Student: A tryptophan sits on a strand at this site of the RusA-like resolvase from Tankvirus tank. How does our 75-residue minibinder meet it?

Target: MVIEWVMWIHRANILTNNDRKHHHDKEFKAAKTALKALGGAQFRKIGRHQRVRMDVTVSYPPRIYMDAANLQATMKAYVDGMTSPSGKRDPKAGFLQDDSDKFFSGPFIEWSGWPSGREGYFAFHVKLTPLDPWERPPKPTYL

Starting binder: DDDDEEVVRIAFDDPRGRVPAAVGVDGDDAEPLSVDDTARLRDAFPGGTVIDRVTRREARRAVRAARRLLRRLRR

This is the structural model for those sequences.
């Protein structure tokens, strides 16, 4: 069944692809750890799945303008928490065997078209959709 | 570390009022709530999840308060 939830993340805790040069920054690491912890908590609620698609609709706080794709780093940390809640890779411990394409499609992130309505906060609406088991598609003709 | 330094907190919004529960996420302040304890608090406060900034002093107080609440929820 489809599962949906909402997360509110203060702008100071948003991870973007442009922040990769700050991987050793204490604040970047702290935000990453919190996102992983939240992902693990969400896994405890939704349980284990065989294969899923994740669609994310994001709303920005006032005067924030960015491409939704730049929020992949935020969702990456969150999903890492769902797949590896102990911090160690264990294919039996998380919400999926792993986050590879055979088990996980996404996250696909798009703008909601609306402001979040809450100063300083991004709103992330997450939708998790069950998928049939992965099957190898036909070989692309250009290969 | 400076008690006035800002750190990241996970909190749980409640339509009836804010209920703080914190994960201290400074790498050297490794006393955050476990994933299981965070999930229990999320279930008890269905208003949604918030990640924000607080001082280190405030985070420690919030973690202690959350742990007291979790002990009561286990009953």
């Amino acid at each position: 069944m489809v599962i949906e939830w909402v997360m509110w993340i203060h702008r100071a805790n948003i991870l973007t692809n442009n922040d990769r040069k700050h991987h050793h920054d204490k604040e970047f690491k702290a935000a990453k750890t919190a996102l992983k912890a939240l992902g693990g908590a969400q896994f405890r609620k939704i349980g284990r799945h065989q294969r899923v698609r994740m669609d994310v609709t994001v709303s920005y706080p006032p005067r924030i303008y960015m491409d939704a794709a730049n929020l992949q780093a935020t969702m990456k940390a969150y999903v890492d928490g769902m797949t590896s809640p102990s911090g160690k890779r264990d294919p039996k411990a998380g919400f999926l065997q792993d986050d590879s394409d055979k088990f996980f499609s996404g996250p696909f992130i798009e703008w909601s078209g609306w402001p979040s309505g809450r100063e300083g906060y991004f709103a992330f609406h997450v939708k998790l959709t069950p998928l049939d088991p992965w099957e190898r598609p036909p070989k692309p003709t250009y290969l | 570390d400076d008690d006035d330094e800002e750190v990241v907190r996970i909190a749980f919004d409640d339509p009836r009022g804010r209920v703080p529960a914190a994960v201290g996420v400074d790498g050297d302040d490794a006393e955050p709530l476990s994933v299981d304890d965070t999930a229990r608090l999320r279930d008890a406060f269905p208003g949604g999840t918030v990640i924000d900034r607080v001082t280190r002093r405030e985070a420690r107080r919030a973690v202690r308060a959350a742990r007291r609440l979790l002990r009561r929820l286990r009953r």

Tutor: That is Trp8, whose backbone hydrogen-bonds to the backbone of binder Thr49 and Ile51. Binder Val8, Ile10 and Val25 cover a helical stretch of the target from Ala30 to Leu38. All structures and binding changes here come from computation, not measurement. Each round alters the template, meaning the best design so far.

Student: How does the first round, Val35Pro, fare?

Tutor: It is predicted to weaken binding. Val35, in the binder's first helix, rests against target Gly40 and Arg44. The variant cannot be placed reliably, so the cause is unclear.

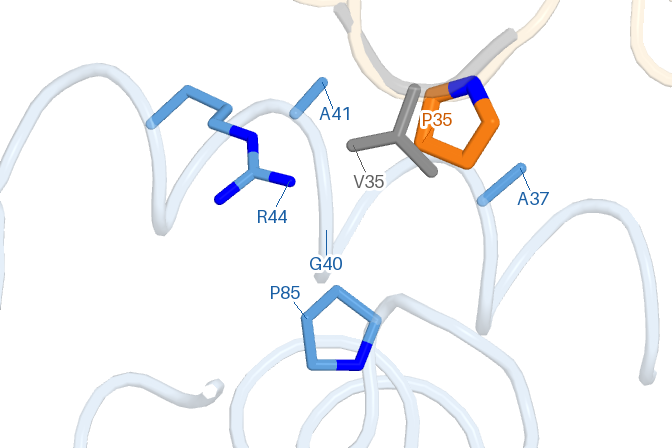
Val35Pro overlaid on the template pose near Gly40, Ala41 and Arg44, with the old side chain gray, the new orange and target residues blue. In every panel, a dashed line is a polar contact in that particular model; only those that persist from model to model count as bonds in the text.

Student: What about Asp26Ser with Asp52Asn?

Tutor: The pair ranks worse. In the template's loops, Asp26 touches target Lys26, while Asp52 meets target Asn13 and Tyr121. Losing negative charge may matter, but the new contacts are uncertain.

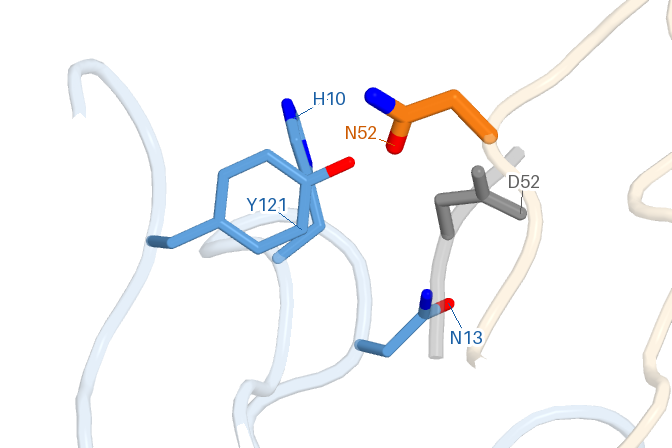
Asp52Asn overlaid on the template pose near target His10, Asn13 and Tyr121.

Student: And Asp43Glu with Arg53Gln?

Tutor: They are expected to hurt. Binder Asp43 only grazes target Lys45, but strand residue Arg53 hydrogen-bonds to target Asn13 and forms a salt bridge with Glu27. No dependable pose emerges, though neutral glutamine could not keep that bridge.

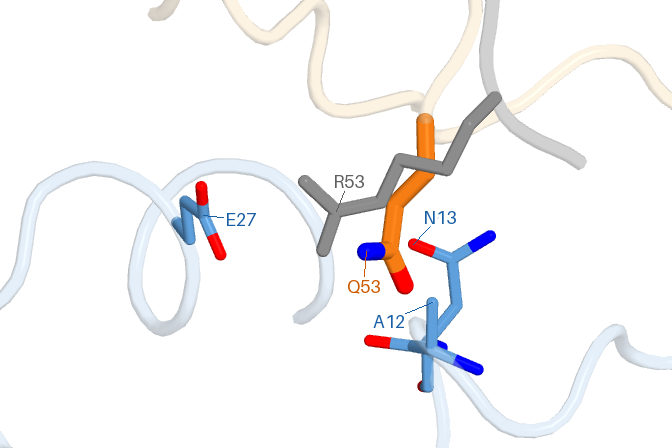
Arg53Gln superimposed on the template beside target Ala12, Asn13 and Glu27.

Student: What do Ala39Val and Arg56Lys do?

Tutor: Their predicted effect is negative. Binder Ala39 nestles against target Ala41 and Arg44, and lysine preserves the positive charge that Arg56 holds near target Lys26. How the variant sits is unresolved.

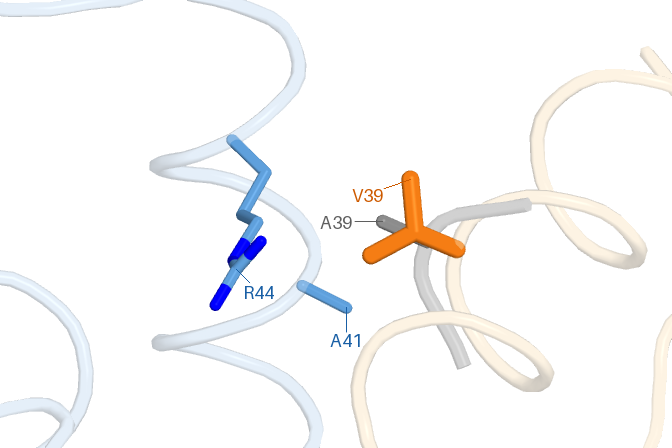
Ala39Val beside target Ala41 and Arg44.

Student: Suppose Ala39Val comes with Ile10Leu instead?

Tutor: That also ranks worse, with no trustworthy placement. Ile10, on the binder's first strand, contacts target Ala34 and Leu38. Branched valine may suit the helix at 39 poorly, but it is never tried alone.

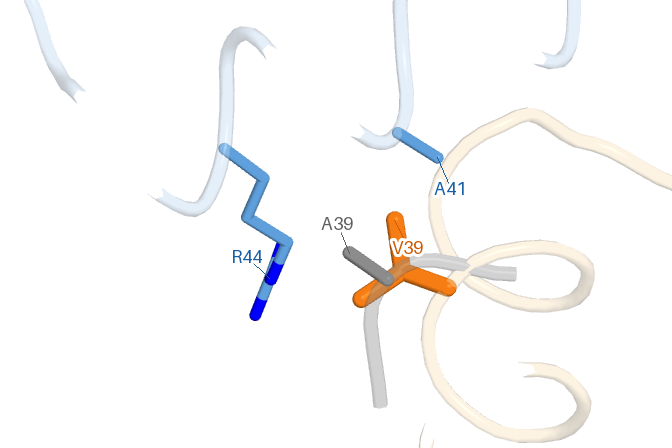
Ala39Val with target Ala41 and Arg44.

Student: How about Thr49Pro?

Tutor: It is predicted to improve binding and enters the template. This loop position keeps its backbone bond to target Trp8 and its contact with Leu38, and adds Met7. Proline's ring plausibly offers nonpolar surface while steadying the loop.

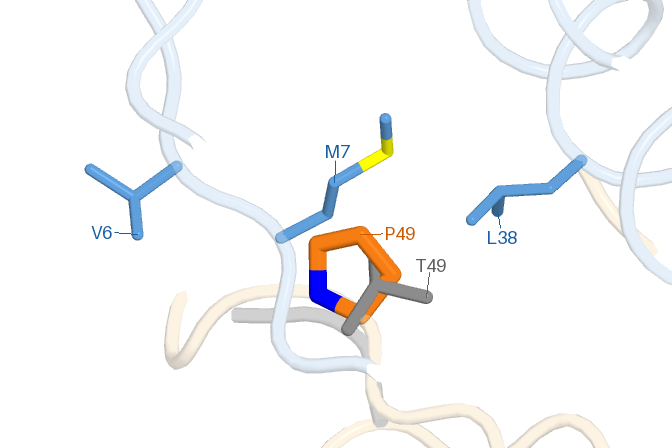
Thr49Pro among target Val6, Met7 and Leu38.

Student: What comes of Phe12Trp with Arg42Tyr?

Tutor: They are predicted to impair binding. Binder Phe12 skims target Leu38, while Arg42 hydrogen-bonds to target Gln42 and lies against Lys45. The bulky rings might not fit, but without a reliable pose that is conjecture.

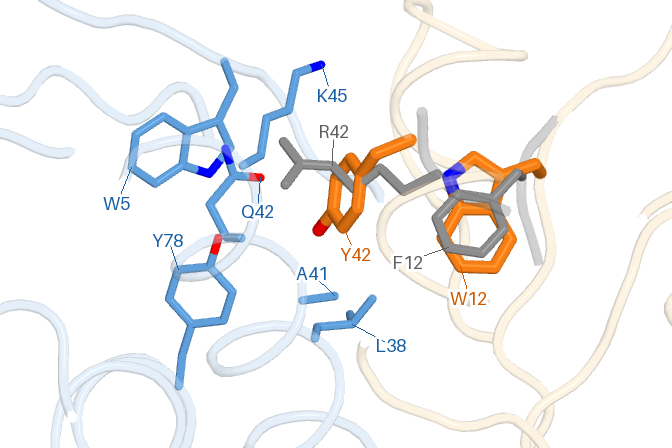
Arg42Tyr and Phe12Trp near target Leu38, Ala41, Gln42 and Lys45.

Student: And Asp52Ser with Arg53Gly?

Tutor: That variant ranks far worse and has no clear placement. The mutations remove the side chains that meet target Tyr121, Ala12 and Glu27, and glycine may also loosen the binder's strand.

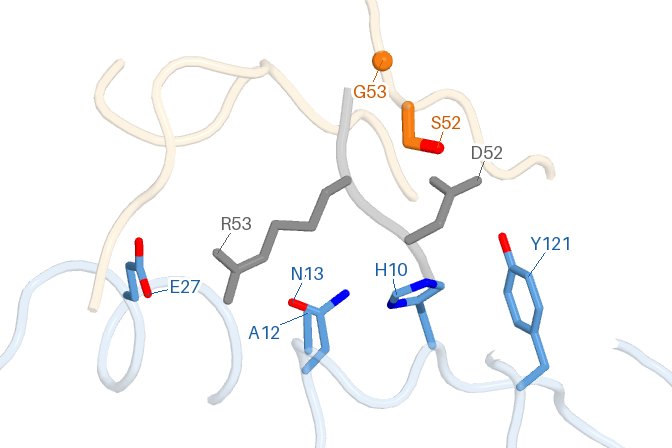
Arg53Gly and Asp52Ser overlaid on the template pose near target Ala12, Asn13, Glu27 and Tyr121.

Student: What about Val35Pro with Arg42Leu?

Tutor: Together they are predicted to strengthen binding greatly, and both join the template. Binder position 35 shifts from target Gly40 to Arg44. Leu42 gives up the bond to target Gln42 and rests on Ala41. Binder Asp43 gains a salt bridge with target Lys45, and binder Arg18 a hydrogen bond to target Tyr121. Removing a positive charge beside Lys45 probably helps, given that Pro35 alone ranks worse on the earlier template, but leucine is not tried by itself.

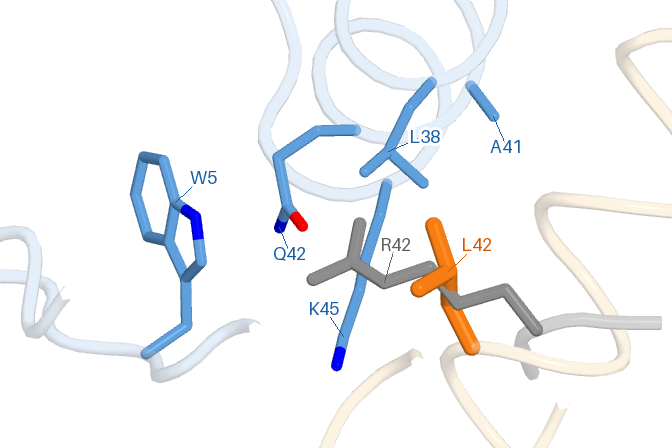
Arg42Leu facing target Leu38, Ala41, Gln42 and Lys45.

Student: How do Glu5Pro and Asp26Glu compare with that template?

Tutor: They rank worse. Pro5 loses the binder loop's salt bridge to target Lys26, and position 26 merely trades a faint contact with Lys26 for one with Lys29. The lost charge pair is a plausible cost.

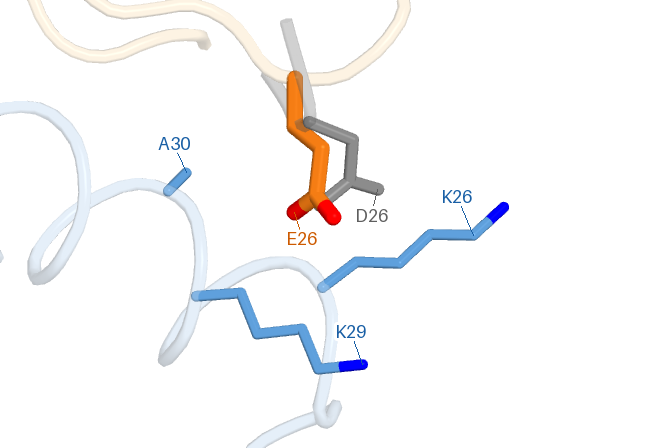
Asp26Glu near target Lys26, Lys29 and Ala30.

Student: And Asp43Arg with Pro49Val?

Tutor: The predicted effect is negative. Val49 keeps proline's contacts. Arg43 hydrogen-bonds to the backbone of target Arg44 but replaces the salt bridge to Lys45 with a like charge, which may explain the result.

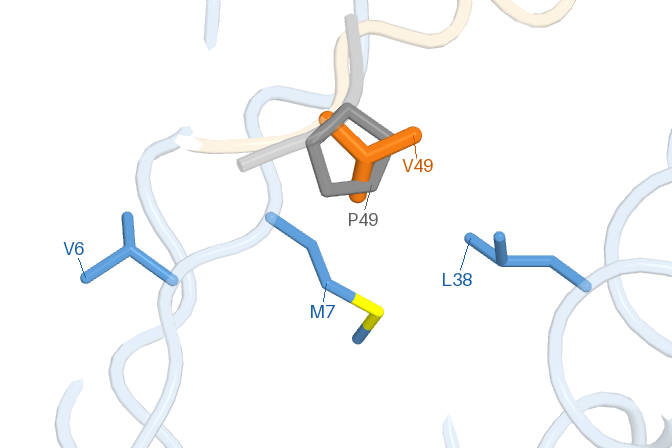
Pro49Val beside target Val6, Met7 and Leu38.

Student: What does Leu42His do alone?

Tutor: It is expected to hurt badly. Histidine leaves target Ala41 and hydrogen-bonds to Gln42 and Lys45. Nonpolar packing seems worth more here than polar bonds, which must compete with water.

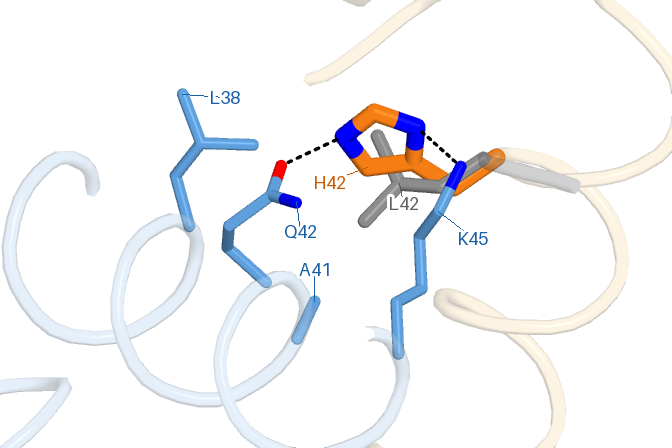
Leu42His among target Leu38, Ala41, Gln42 and Lys45.

Student: How about Gly47Phe with Asp52Val?

Tutor: They are predicted to weaken binding sharply. Binder Gly47 only brushes target Val6 and Trp8, whereas phenylalanine reaches Arg118. Val52 loses aspartate's contacts with target Asn13 and Tyr121. Either that loss or the replacement of a flexible loop glycine could be responsible.

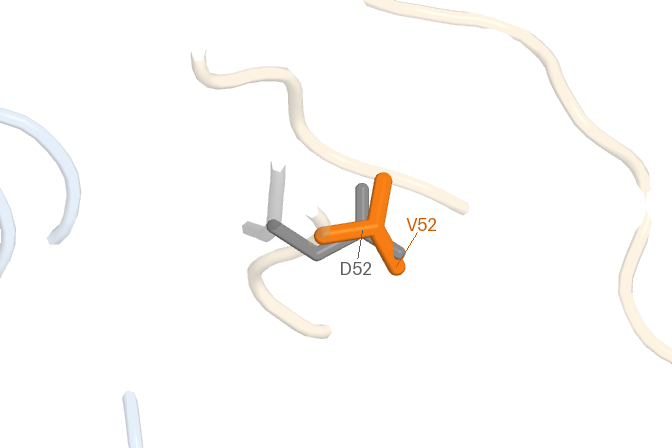
Asp52Val with the old binder laid onto the new pose, and no target residue near enough to draw.

Student: And Gly48Glu?

Tutor: It ranks worse. Glycine scarcely reaches target Val6, while glutamate lies against Val6 and Trp8 and hydrogen-bonds to the latter. However, binder Asp43 loses target Lys45, and binder Arg18 its bond to target Tyr121, perhaps outweighing the local gain.

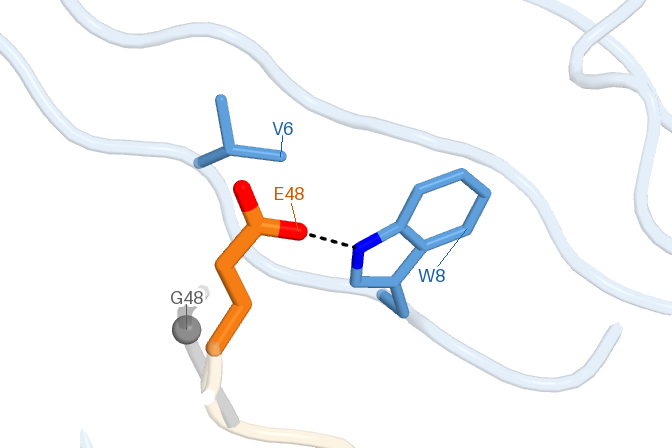
Gly48Glu next to target Val6 and Trp8.

Student: What happens with Asp43Ser and Pro49Arg?

Tutor: They are predicted to impair binding severely. The pose is uncertain, but serine cannot keep the salt bridge to target Lys45, and arginine would bring charge to the target's nonpolar Met7 and Leu38.

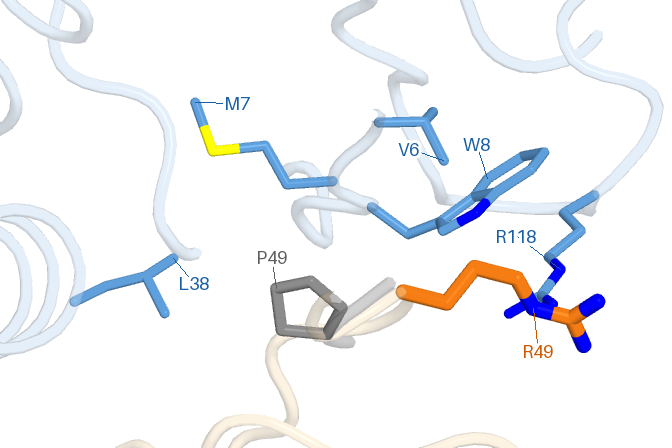
Pro49Arg superimposed on the template near target Met7, Trp8, Leu38 and Arg118.

Student: And Asp13Gln with Ala30Pro?

Tutor: These loop mutations are expected to help, and both are kept. Gln13 gives up a salt bridge to target Arg118, only grazing it and Trp8. Binder position 30 has no lasting target contact before or after. Elsewhere, binder Asp28 pairs with target Lys29, and binder Glu31 and Ile10 reach target Ala37 and Ala34, respectively. Proline may reshape its loop, but the two effects cannot be separated.

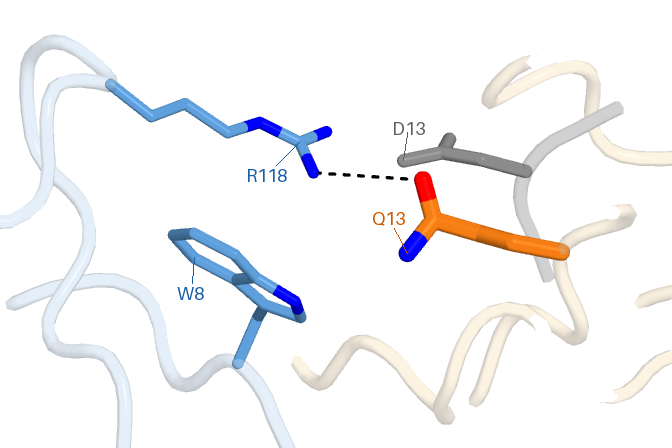
Asp13Gln near target Trp8 and Arg118.

Student: Which design is best overall?

Tutor: This last template, carrying Asp13Gln, Ala30Pro, Val35Pro, Arg42Leu and Thr49Pro. It ranks far better than the start, and its interface is predicted with confidence.

Final binder: DDDDEEVVRIAFQDPRGRVPAAVGVDGDDPEPLSPDDTARLLDAFPGGPVIDRVTRREARRAVRAARRLLRRLRR

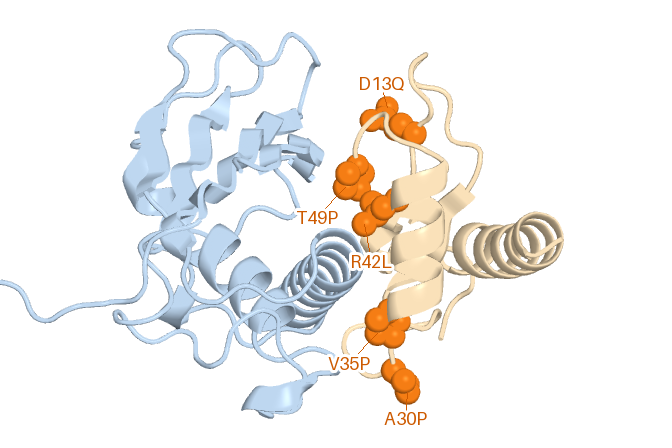
The final complex, with the target pale blue, the binder pale orange and the mutated side chains as orange spheres.

Student: So what does this target want?

Tutor: The predictions favor a binder loop whose backbone pairs with target Trp8 and His10, with nonpolar Pro49 and Ile51 covering target Leu38. Next to it, they favor keeping binder Asp52 against target Tyr121, and a positive Arg53 reaching target Asn13 and Glu27.

Along the target's helical face, they favor nonpolar side chains at binder positions 8, 10 and 25, with a small Ala39 and an aliphatic Leu42 over target Ala41. Around these, binder aspartates 26, 28, 36 and 43 pair with target Lys26, Lys29, Arg44 and Lys45, respectively.

They disfavor histidine at binder position 42 and glutamate at 48, despite the added hydrogen bonds. Less certainly, since those mutations come in pairs, they argue against enlarging Ala39, replacing Asp52 or Arg53, or placing positive charge beside target Lys45.